# Substitutions in a minibinder for a Bifidobacterium methyltransferase

Target, protein-(glutamine-N5) methyltransferase from Bifidobacterium (possibly a single domain): MTEIVTMKLGPRRKLGWAEDLPEGGTRHLVGWDPKMEGDFEEIWRSGNSWWRLEPGRAVRCDLGIILTPDNVVACVAKINGIIKRDDMRMGFIGKPIHGEYDNWIGKTLERNDSKNPIAYFDERAILPPSKVTKDTEKLNR

Starting binder, 81 residues: MKKERESFKLKPLEIKSLESLKEAIKELRKNSKDNELIPEEVIDEIEDVGKEYLKVAGGKIKKITISYNPEKGTIKVVAEK

Modelled complex:
């Protein structure tokens, strides 16, 4: 049984250093800015890493959802690995998915009111966004 | 040997089953005790993460690849289905 991890971004901010990414390269900015909308690769790079996670839970996840600060789905990625630092933080290795989950992008994902940016869902328990709140264009189809 | 802190000492492990993971870990512990290449607690963690991937995936995974970067202190595990 696999799980879905959701990772909630804070506001866009500049780091004071070049921070390593799980799959190589570095980032200088993290967080969410509306100008990133649709740039799934940048959104994934902003949210895929250095979370405090339990390894046993993290390995169960094969789908990742990056959320804006307002719990709006910004990116969905396939996860196929983890990277663990010795400071108890972890990153996910994976790739943004294009097309397949576009009907989720831009919709609010209902999750608990926890202050923890990380929340997990059983793969079977996630509700399709189109059931509750649909893009008007998609509804007219 | 001592130029060492150099990461060439752990080639990525390619693991296709829980049985082969256990054998790889056994060999890794043996070699690391002789050469002090990888801390024991890192080997323990590699084993734990590898086991969990193999169990949770329910046989959907063809192999996992495990690597360790001693310079950064990171363990990476990638699954191929």

The site includes a target strand running through N80, I82, I83 and K84, and a helix bearing P55, G56, V59 and R60. The binder's third strand pairs with the target strand through backbone hydrogen bonds, while its second helix lies against both elements.

All structures and outcomes here are computed, and none comes from an experiment. Each variant is compared with the parent sequence, the best design so far, and replaces it only by doing better. Substitutions are always in the binder.

## Y53->F

Q: What happens when this helix tyrosine loses its hydroxyl?

A: Predicted binding is weaker. Y53 rests against the target's V59 and I82, whereas F53 meets P55 and K84 in a different binding pose. The hydroxyl may help settle the ring's position, although no hydrogen bond is seen to explain this.

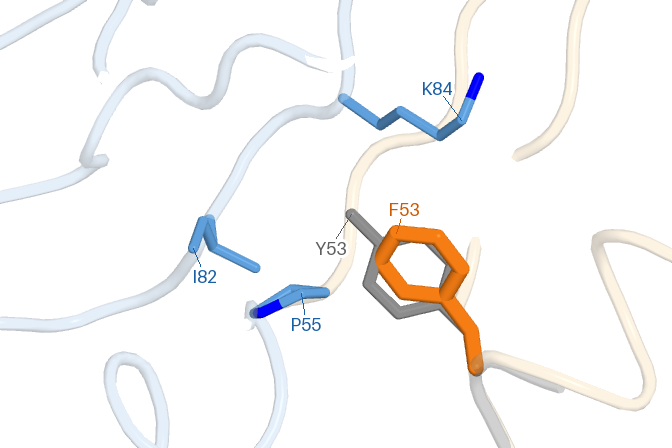
Y53->F with the old binder laid onto the new pose, showing the old side chain in gray, the new in orange, and target P55, I82 and K84 in blue. Only one of the repeated predictions is pictured each time, with dashes for its possible hydrogen bonds; only those that persist from model to model count as bonds in the text.

## V49->A

Q: How does a smaller side chain fare one helical turn earlier?

A: The variant is far less likely to bind, by the model. V49 touches the target's I82, and with alanine no reliable complex emerges. Removing two methyl groups probably leaves a gap in the nonpolar packing.

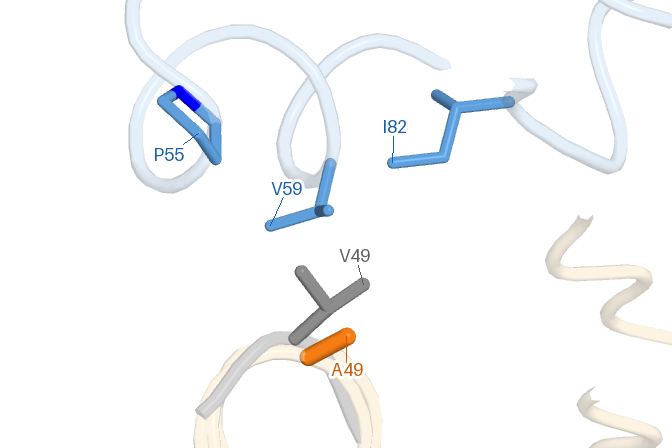
V49->A laid onto the earlier pose, with target P55, V59 and I82.

## E45->R and V77->A

Q: What follows from a charge reversal in the helix and a smaller strand residue?

A: The pair is computed to be strongly unfavorable, with no dependable pose. E45 forms a salt bridge with the target's K84, which arginine would be expected to repel. V77 bonds to target I82 through its backbone, and alanine favors strands less than valine does. Either change could be responsible.

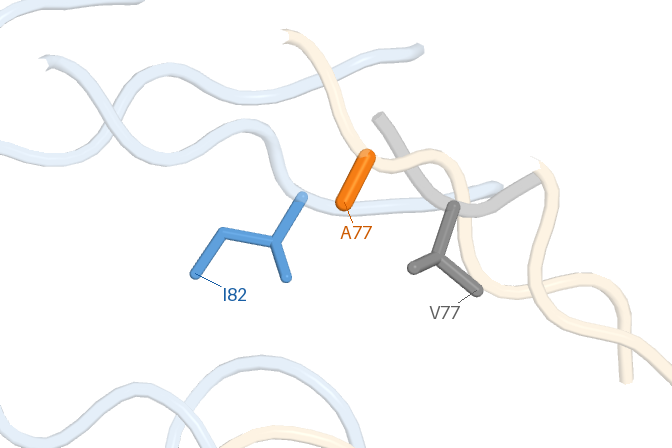
V77->A beside target I82.

## Y53->L and V56->L

Q: How do leucines at these two helix positions compare with the parent sequence?

A: They are far inferior by the score, and the binder's placement becomes uncertain. Leucine lacks the flat ring that Y53 lays on target V59 and I82, and it is bulkier than V56, which meets target R60. Nonpolar character alone seems insufficient here.

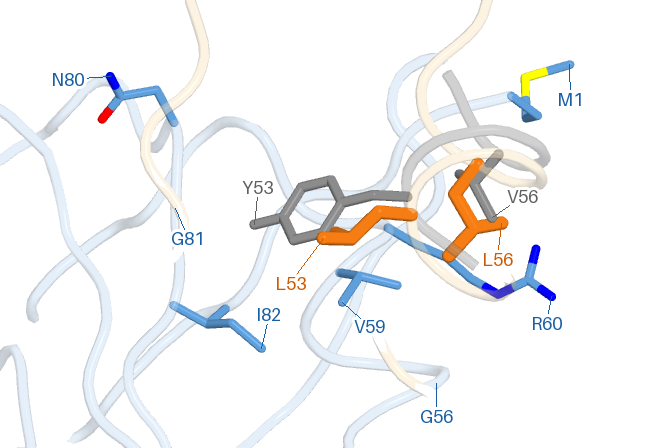
Y53->L and V56->L laid onto the earlier pose, with target residues including V59, R60 and I82.

## E52->Y and K76->Q

Q: What is the effect of making two charged residues neutral?

A: The substitutions are expected to reduce affinity. E52 touches target G56 and V59 and pairs with R60. In a changed pose, Y52 instead touches P55 and hydrogen-bonds to the target's E54. Q76 keeps the contact K76 makes with target I83 but loses I93. The new contacts apparently do not repay the losses.

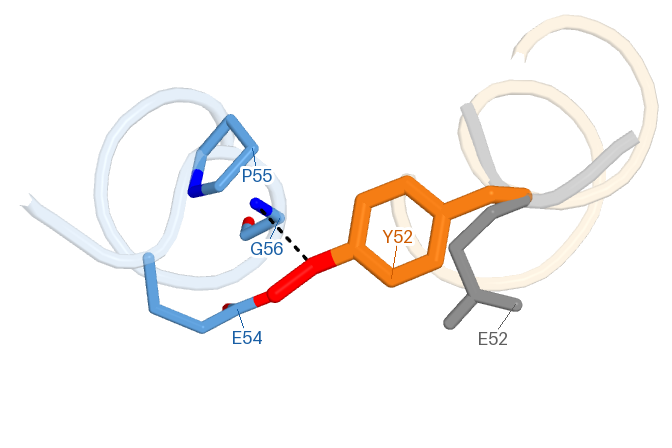
E52->Y with the old binder laid onto the new pose, near target E54, P55 and G56.

## I75->E

Q: What does an acid do in the middle of the pairing strand?

A: Predicted binding is weaker. I75 makes a backbone hydrogen bond with the target's K84, but the variant has no well-defined pose. Glutamate has the same backbone groups, so its charge or lower strand preference may be the difficulty.

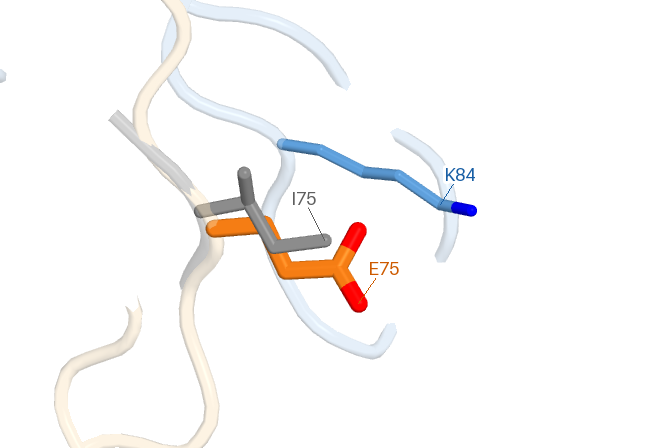
I75->E beside target K84.

## V56->L and G58->L

Q: How does added bulk near the end of the helix fare?

A: It is computed to be highly unfavorable, leaving no credible complex. L56 may crowd target R60, which V56 touches. The binder's G58 has no lasting target contact, but its loop may need glycine's flexibility. Leucine at 56 is never tried alone, so its share is unknown.

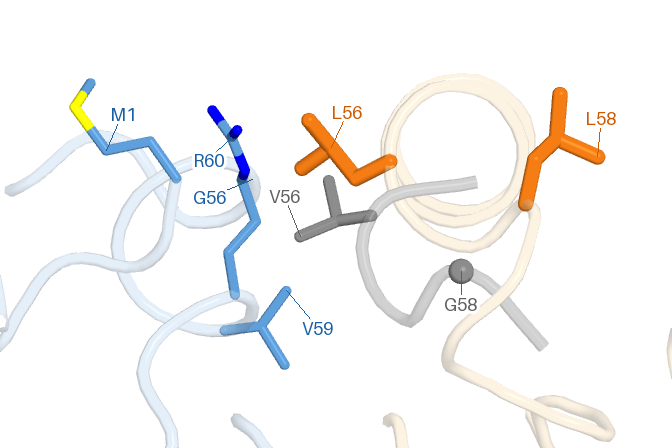
V56->L and G58->L, with target M1, G56, V59 and R60.

## Y53->W and K76->A

Q: What comes of a larger helix ring and a shorter strand side chain?

A: The variant is much less likely to bind, by the model, and finds no trustworthy pose. Tryptophan may not fit where Y53 meets target V59 and I82. Alanine also removes the long chain that K76 lays across target I83 and I93.

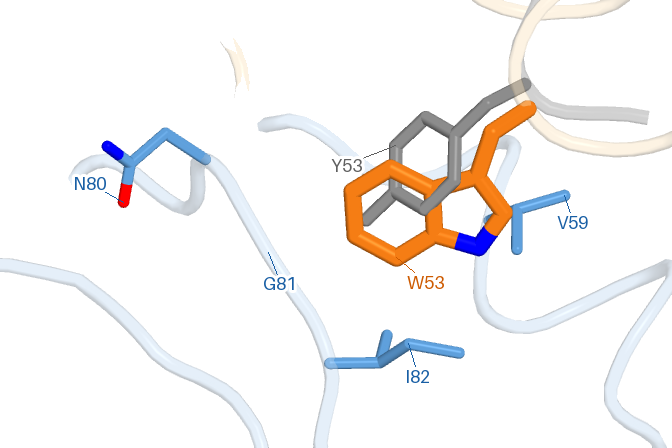
Y53->W laid onto the earlier pose, with target V59, N80, G81 and I82.

## V78->F

Q: What happens when this strand valine becomes aromatic?

A: Predicted binding is much weaker. The binder's V78 touches target I93, and with phenylalanine the model cannot place the binder reliably. The ring is plausibly too large beside the paired strands.

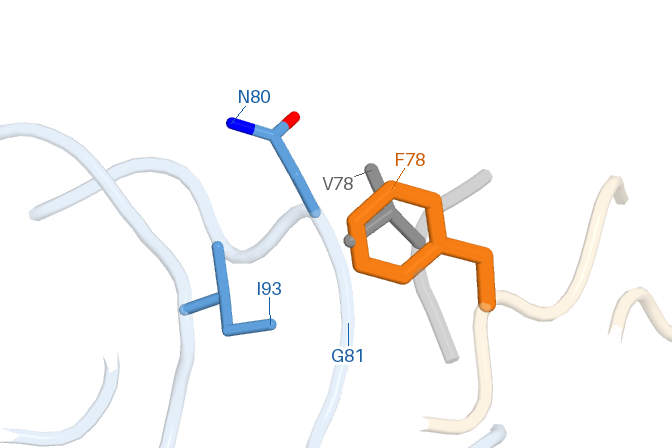
V78->F near target N80, G81 and I93.

## K76->R and A79->V

Q: How do two fairly conservative strand substitutions perform?

A: They are far inferior by the score, with no settled pose. Arginine keeps the charge of K76 but brings a broader tip toward target I83 and I93. Valine adds bulk where A79 bonds to the backbone of target N80. Crowding at either place is possible.

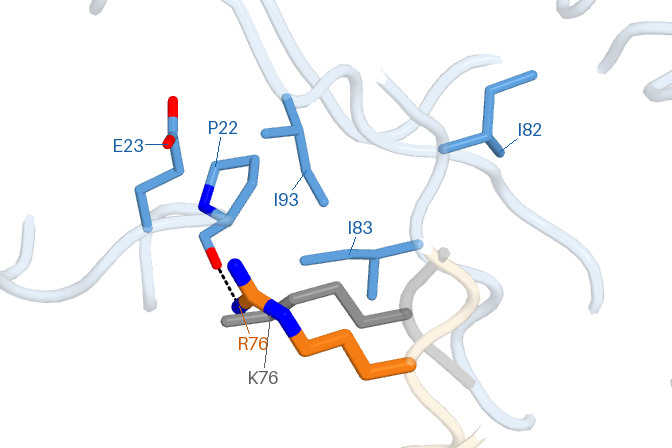
K76->R among target P22, E23, I82, I83 and I93.

## E45->A

Q: What if this helix glutamate is cut back to a methyl group?

A: The substitution is expected to reduce affinity. E45 both lies against target K84 and pairs with its charge, while A45 makes no persistent target contact. Alanine appears too short to replace either interaction.

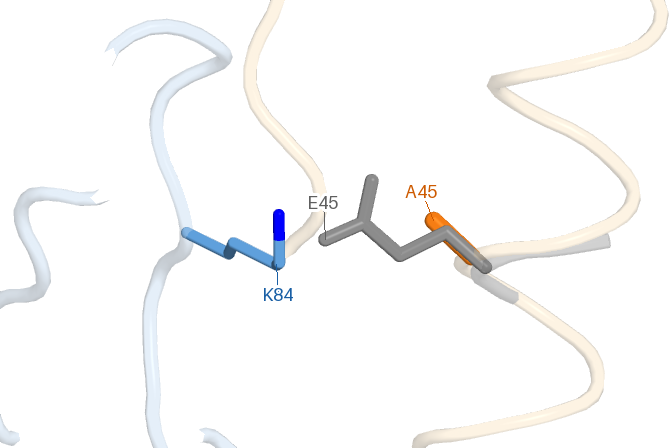
E45->A beside target K84.

## G73->E

Q: How does a side chain fare at the start of the strand?

A: It is computed to be strongly unfavorable. G73 makes a backbone hydrogen bond with the target's D86, and the variant lacks a convincing pose. Glutamate may repel D86 or restrict a backbone shape that glycine allows.

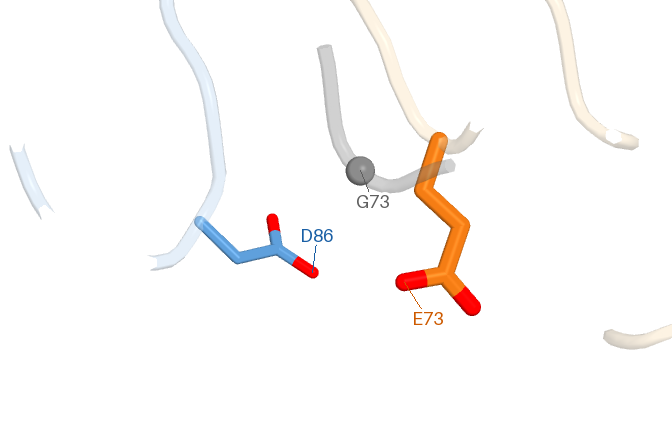
G73->E beside target D86.

## E45->F

Q: What does an aromatic ring do in place of the helix glutamate?

A: Predicted binding is stronger, and this variant becomes the parent sequence. F45 gives up the salt bridge but still lies along target K84 and now reaches P55, while binder Y53 loses touch with target I82. Proline and the stem of lysine both offer nonpolar surface. Given the alanine result, covering that surface probably matters more than simply removing the charge.

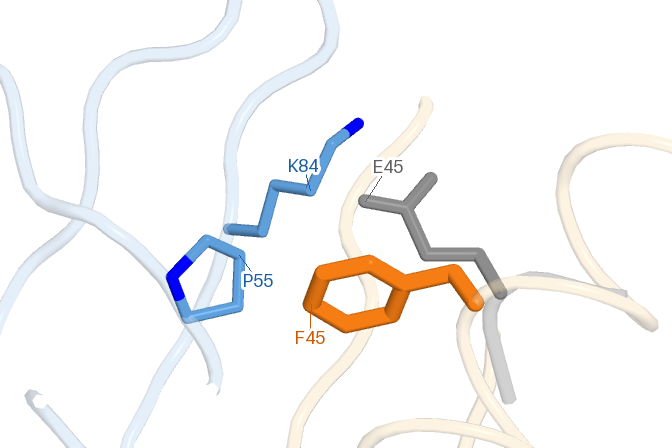
E45->F with target P55 and K84.

## E52->I and I75->N

Q: What follows from a nonpolar helix residue combined with a polar strand residue?

A: The variant is about level by the score, so the parent sequence stays. I52 still touches target G56 and V59 but cannot form the salt bridge to R60. N75 preserves the backbone bond to target K84. Elsewhere, binder F45 and V49 gain target I82 and V59 respectively, while binder V56 and T74 lose R60 and R85. Gains and losses may cancel.

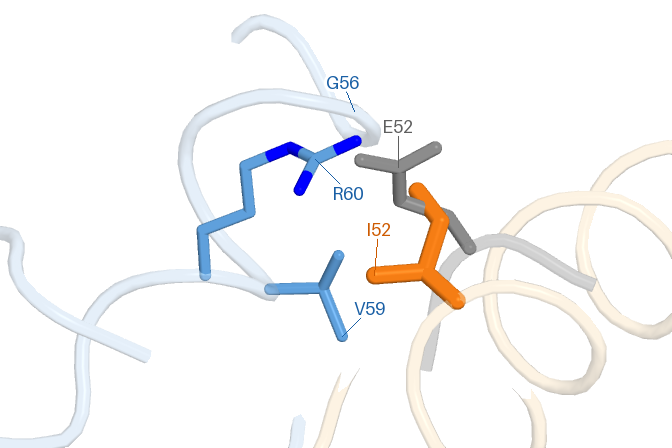
E52->I with target G56, V59 and R60.

## V56->A and K81->E

Q: What is the effect of a smaller helix residue and a charge reversal at the C-terminus?

A: Together they are expected to enhance affinity, and both are carried forward. The binder's K81 sits near the like charge of target K78, so E81 plausibly relieves repulsion, though it only grazes K78. A56 gives up valine's contact with target R60. Binder E52 loses target G56 and its salt bridge to R60, while binder V49 gains V59. Neither substitution can be credited alone.

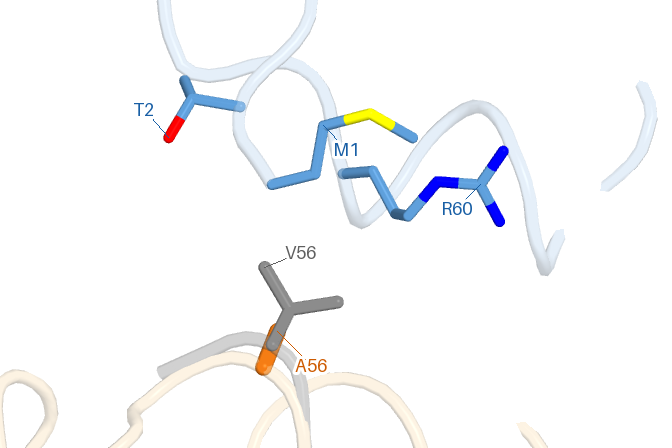
V56->A near target M1, T2 and R60.

## T74->M and V77->Y

Q: How do two larger side chains on the pairing strand fare?

A: The variant is more likely to bind, by the model, and becomes the parent sequence. M74 keeps threonine's contacts with target I83 and R85 and extends to D20 and W50. Y77 retains the backbone bond to target I82 and adds side-chain contact with it. The helix contacts also shift, with binder V49 trading target V59 and I82 for P55. Wider surface coverage may explain the gain, though the two contributions are not separated.

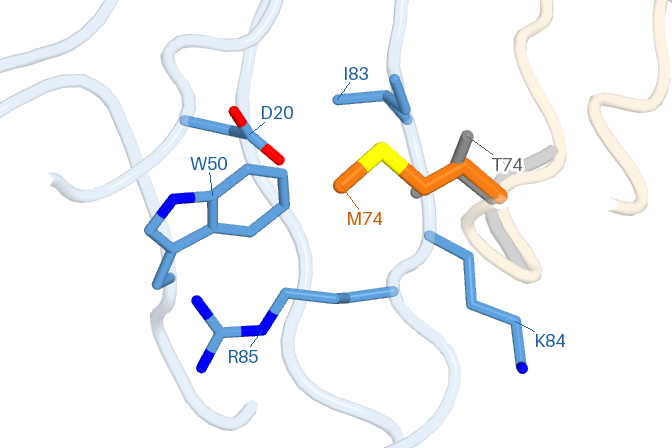
T74->M among target D20, W50, I83, K84 and R85.

## G73->D and I75->V

Q: What comes of aspartate at the start of the strand and valine two residues on?

A: The pair is inferior by the score and is not kept. V75 maintains the backbone bond to target K84. D73 loses glycine's bond to target D86 and only brushes K84 and R85. The earlier glutamate result suggests position 73 as the cause, although valine may contribute.

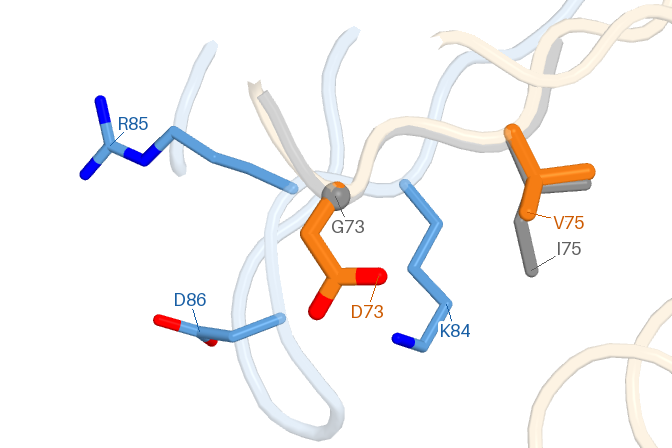
G73->D and I75->V with target K84, R85 and D86.

## F45->M and Y77->K

Q: What happens when flexible chains replace these two rings?

A: Predicted binding is much weaker, with no reliable pose, and the parent sequence stands. Methionine may cover target P55 and K84 less well than F45 does. Lysine puts a charge where Y77 meets the nonpolar target I82. Either could account for the drop.

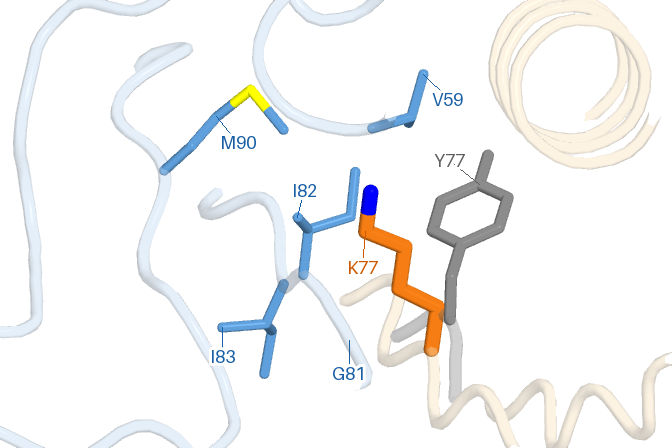
Y77->K laid onto the earlier pose, with target V59, G81, I82, I83 and M90.

## The final design

The best design overall carries E45->F, V56->A, T74->M, V77->Y and K81->E: MKKERESFKLKPLEIKSLESLKEAIKELRKNSKDNELIPEEVIDFIEDVGKEYLKAAGGKIKKITISYNPEKGMIKYVAEE

Its predicted binding is much stronger than that of the starting binder, and its interface is modelled with confidence. In this complex, binder E81 forms a salt bridge with target K78, Y53 again touches target I82, and A56 meets target V59 and R60.

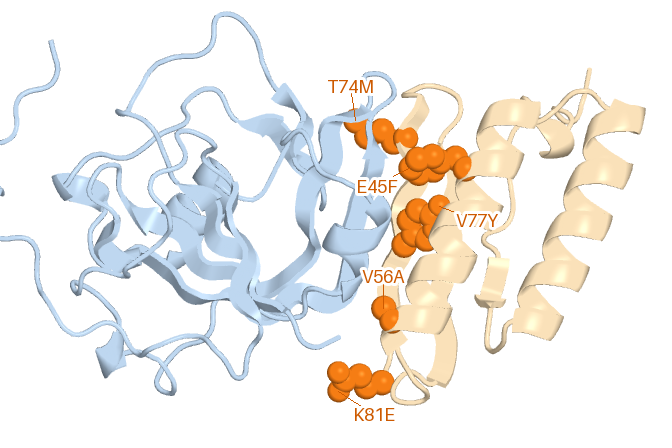
The whole final complex, with the target in pale blue, the binder in pale orange and the side chains that differ from the start as orange spheres.

## What this target wants from a binder

The predictions favor a paired strand, with binder positions 73, 75, 77 and 79 bonding to the backbone of target D86, K84, I82 and N80. They favor glycine at 73, lysine at 76 across target I83 and I93, and a compact valine at 78. Methionine at 74 and tyrosine at 77 help as a pair, apparently by reaching more target surface. Binder K72 pairs with target D20, but is never varied.

On the helix, the predictions favor phenylalanine at 45 over target P55 and K84, valine at 49, and tyrosine at 53 against target V59 and I82. Alanine at 56 is favored together with an acid at 81, facing target K78. The salt bridges from binder 45 and 52 appear dispensable.

The single changes to avoid are alanine at 45 or 49, phenylalanine at 53 or 78, and glutamate at 73 or 75. Leucine at 56, replacements for K76 and lysine at 77 also accompany weaker predicted binding, though only in combination with other substitutions.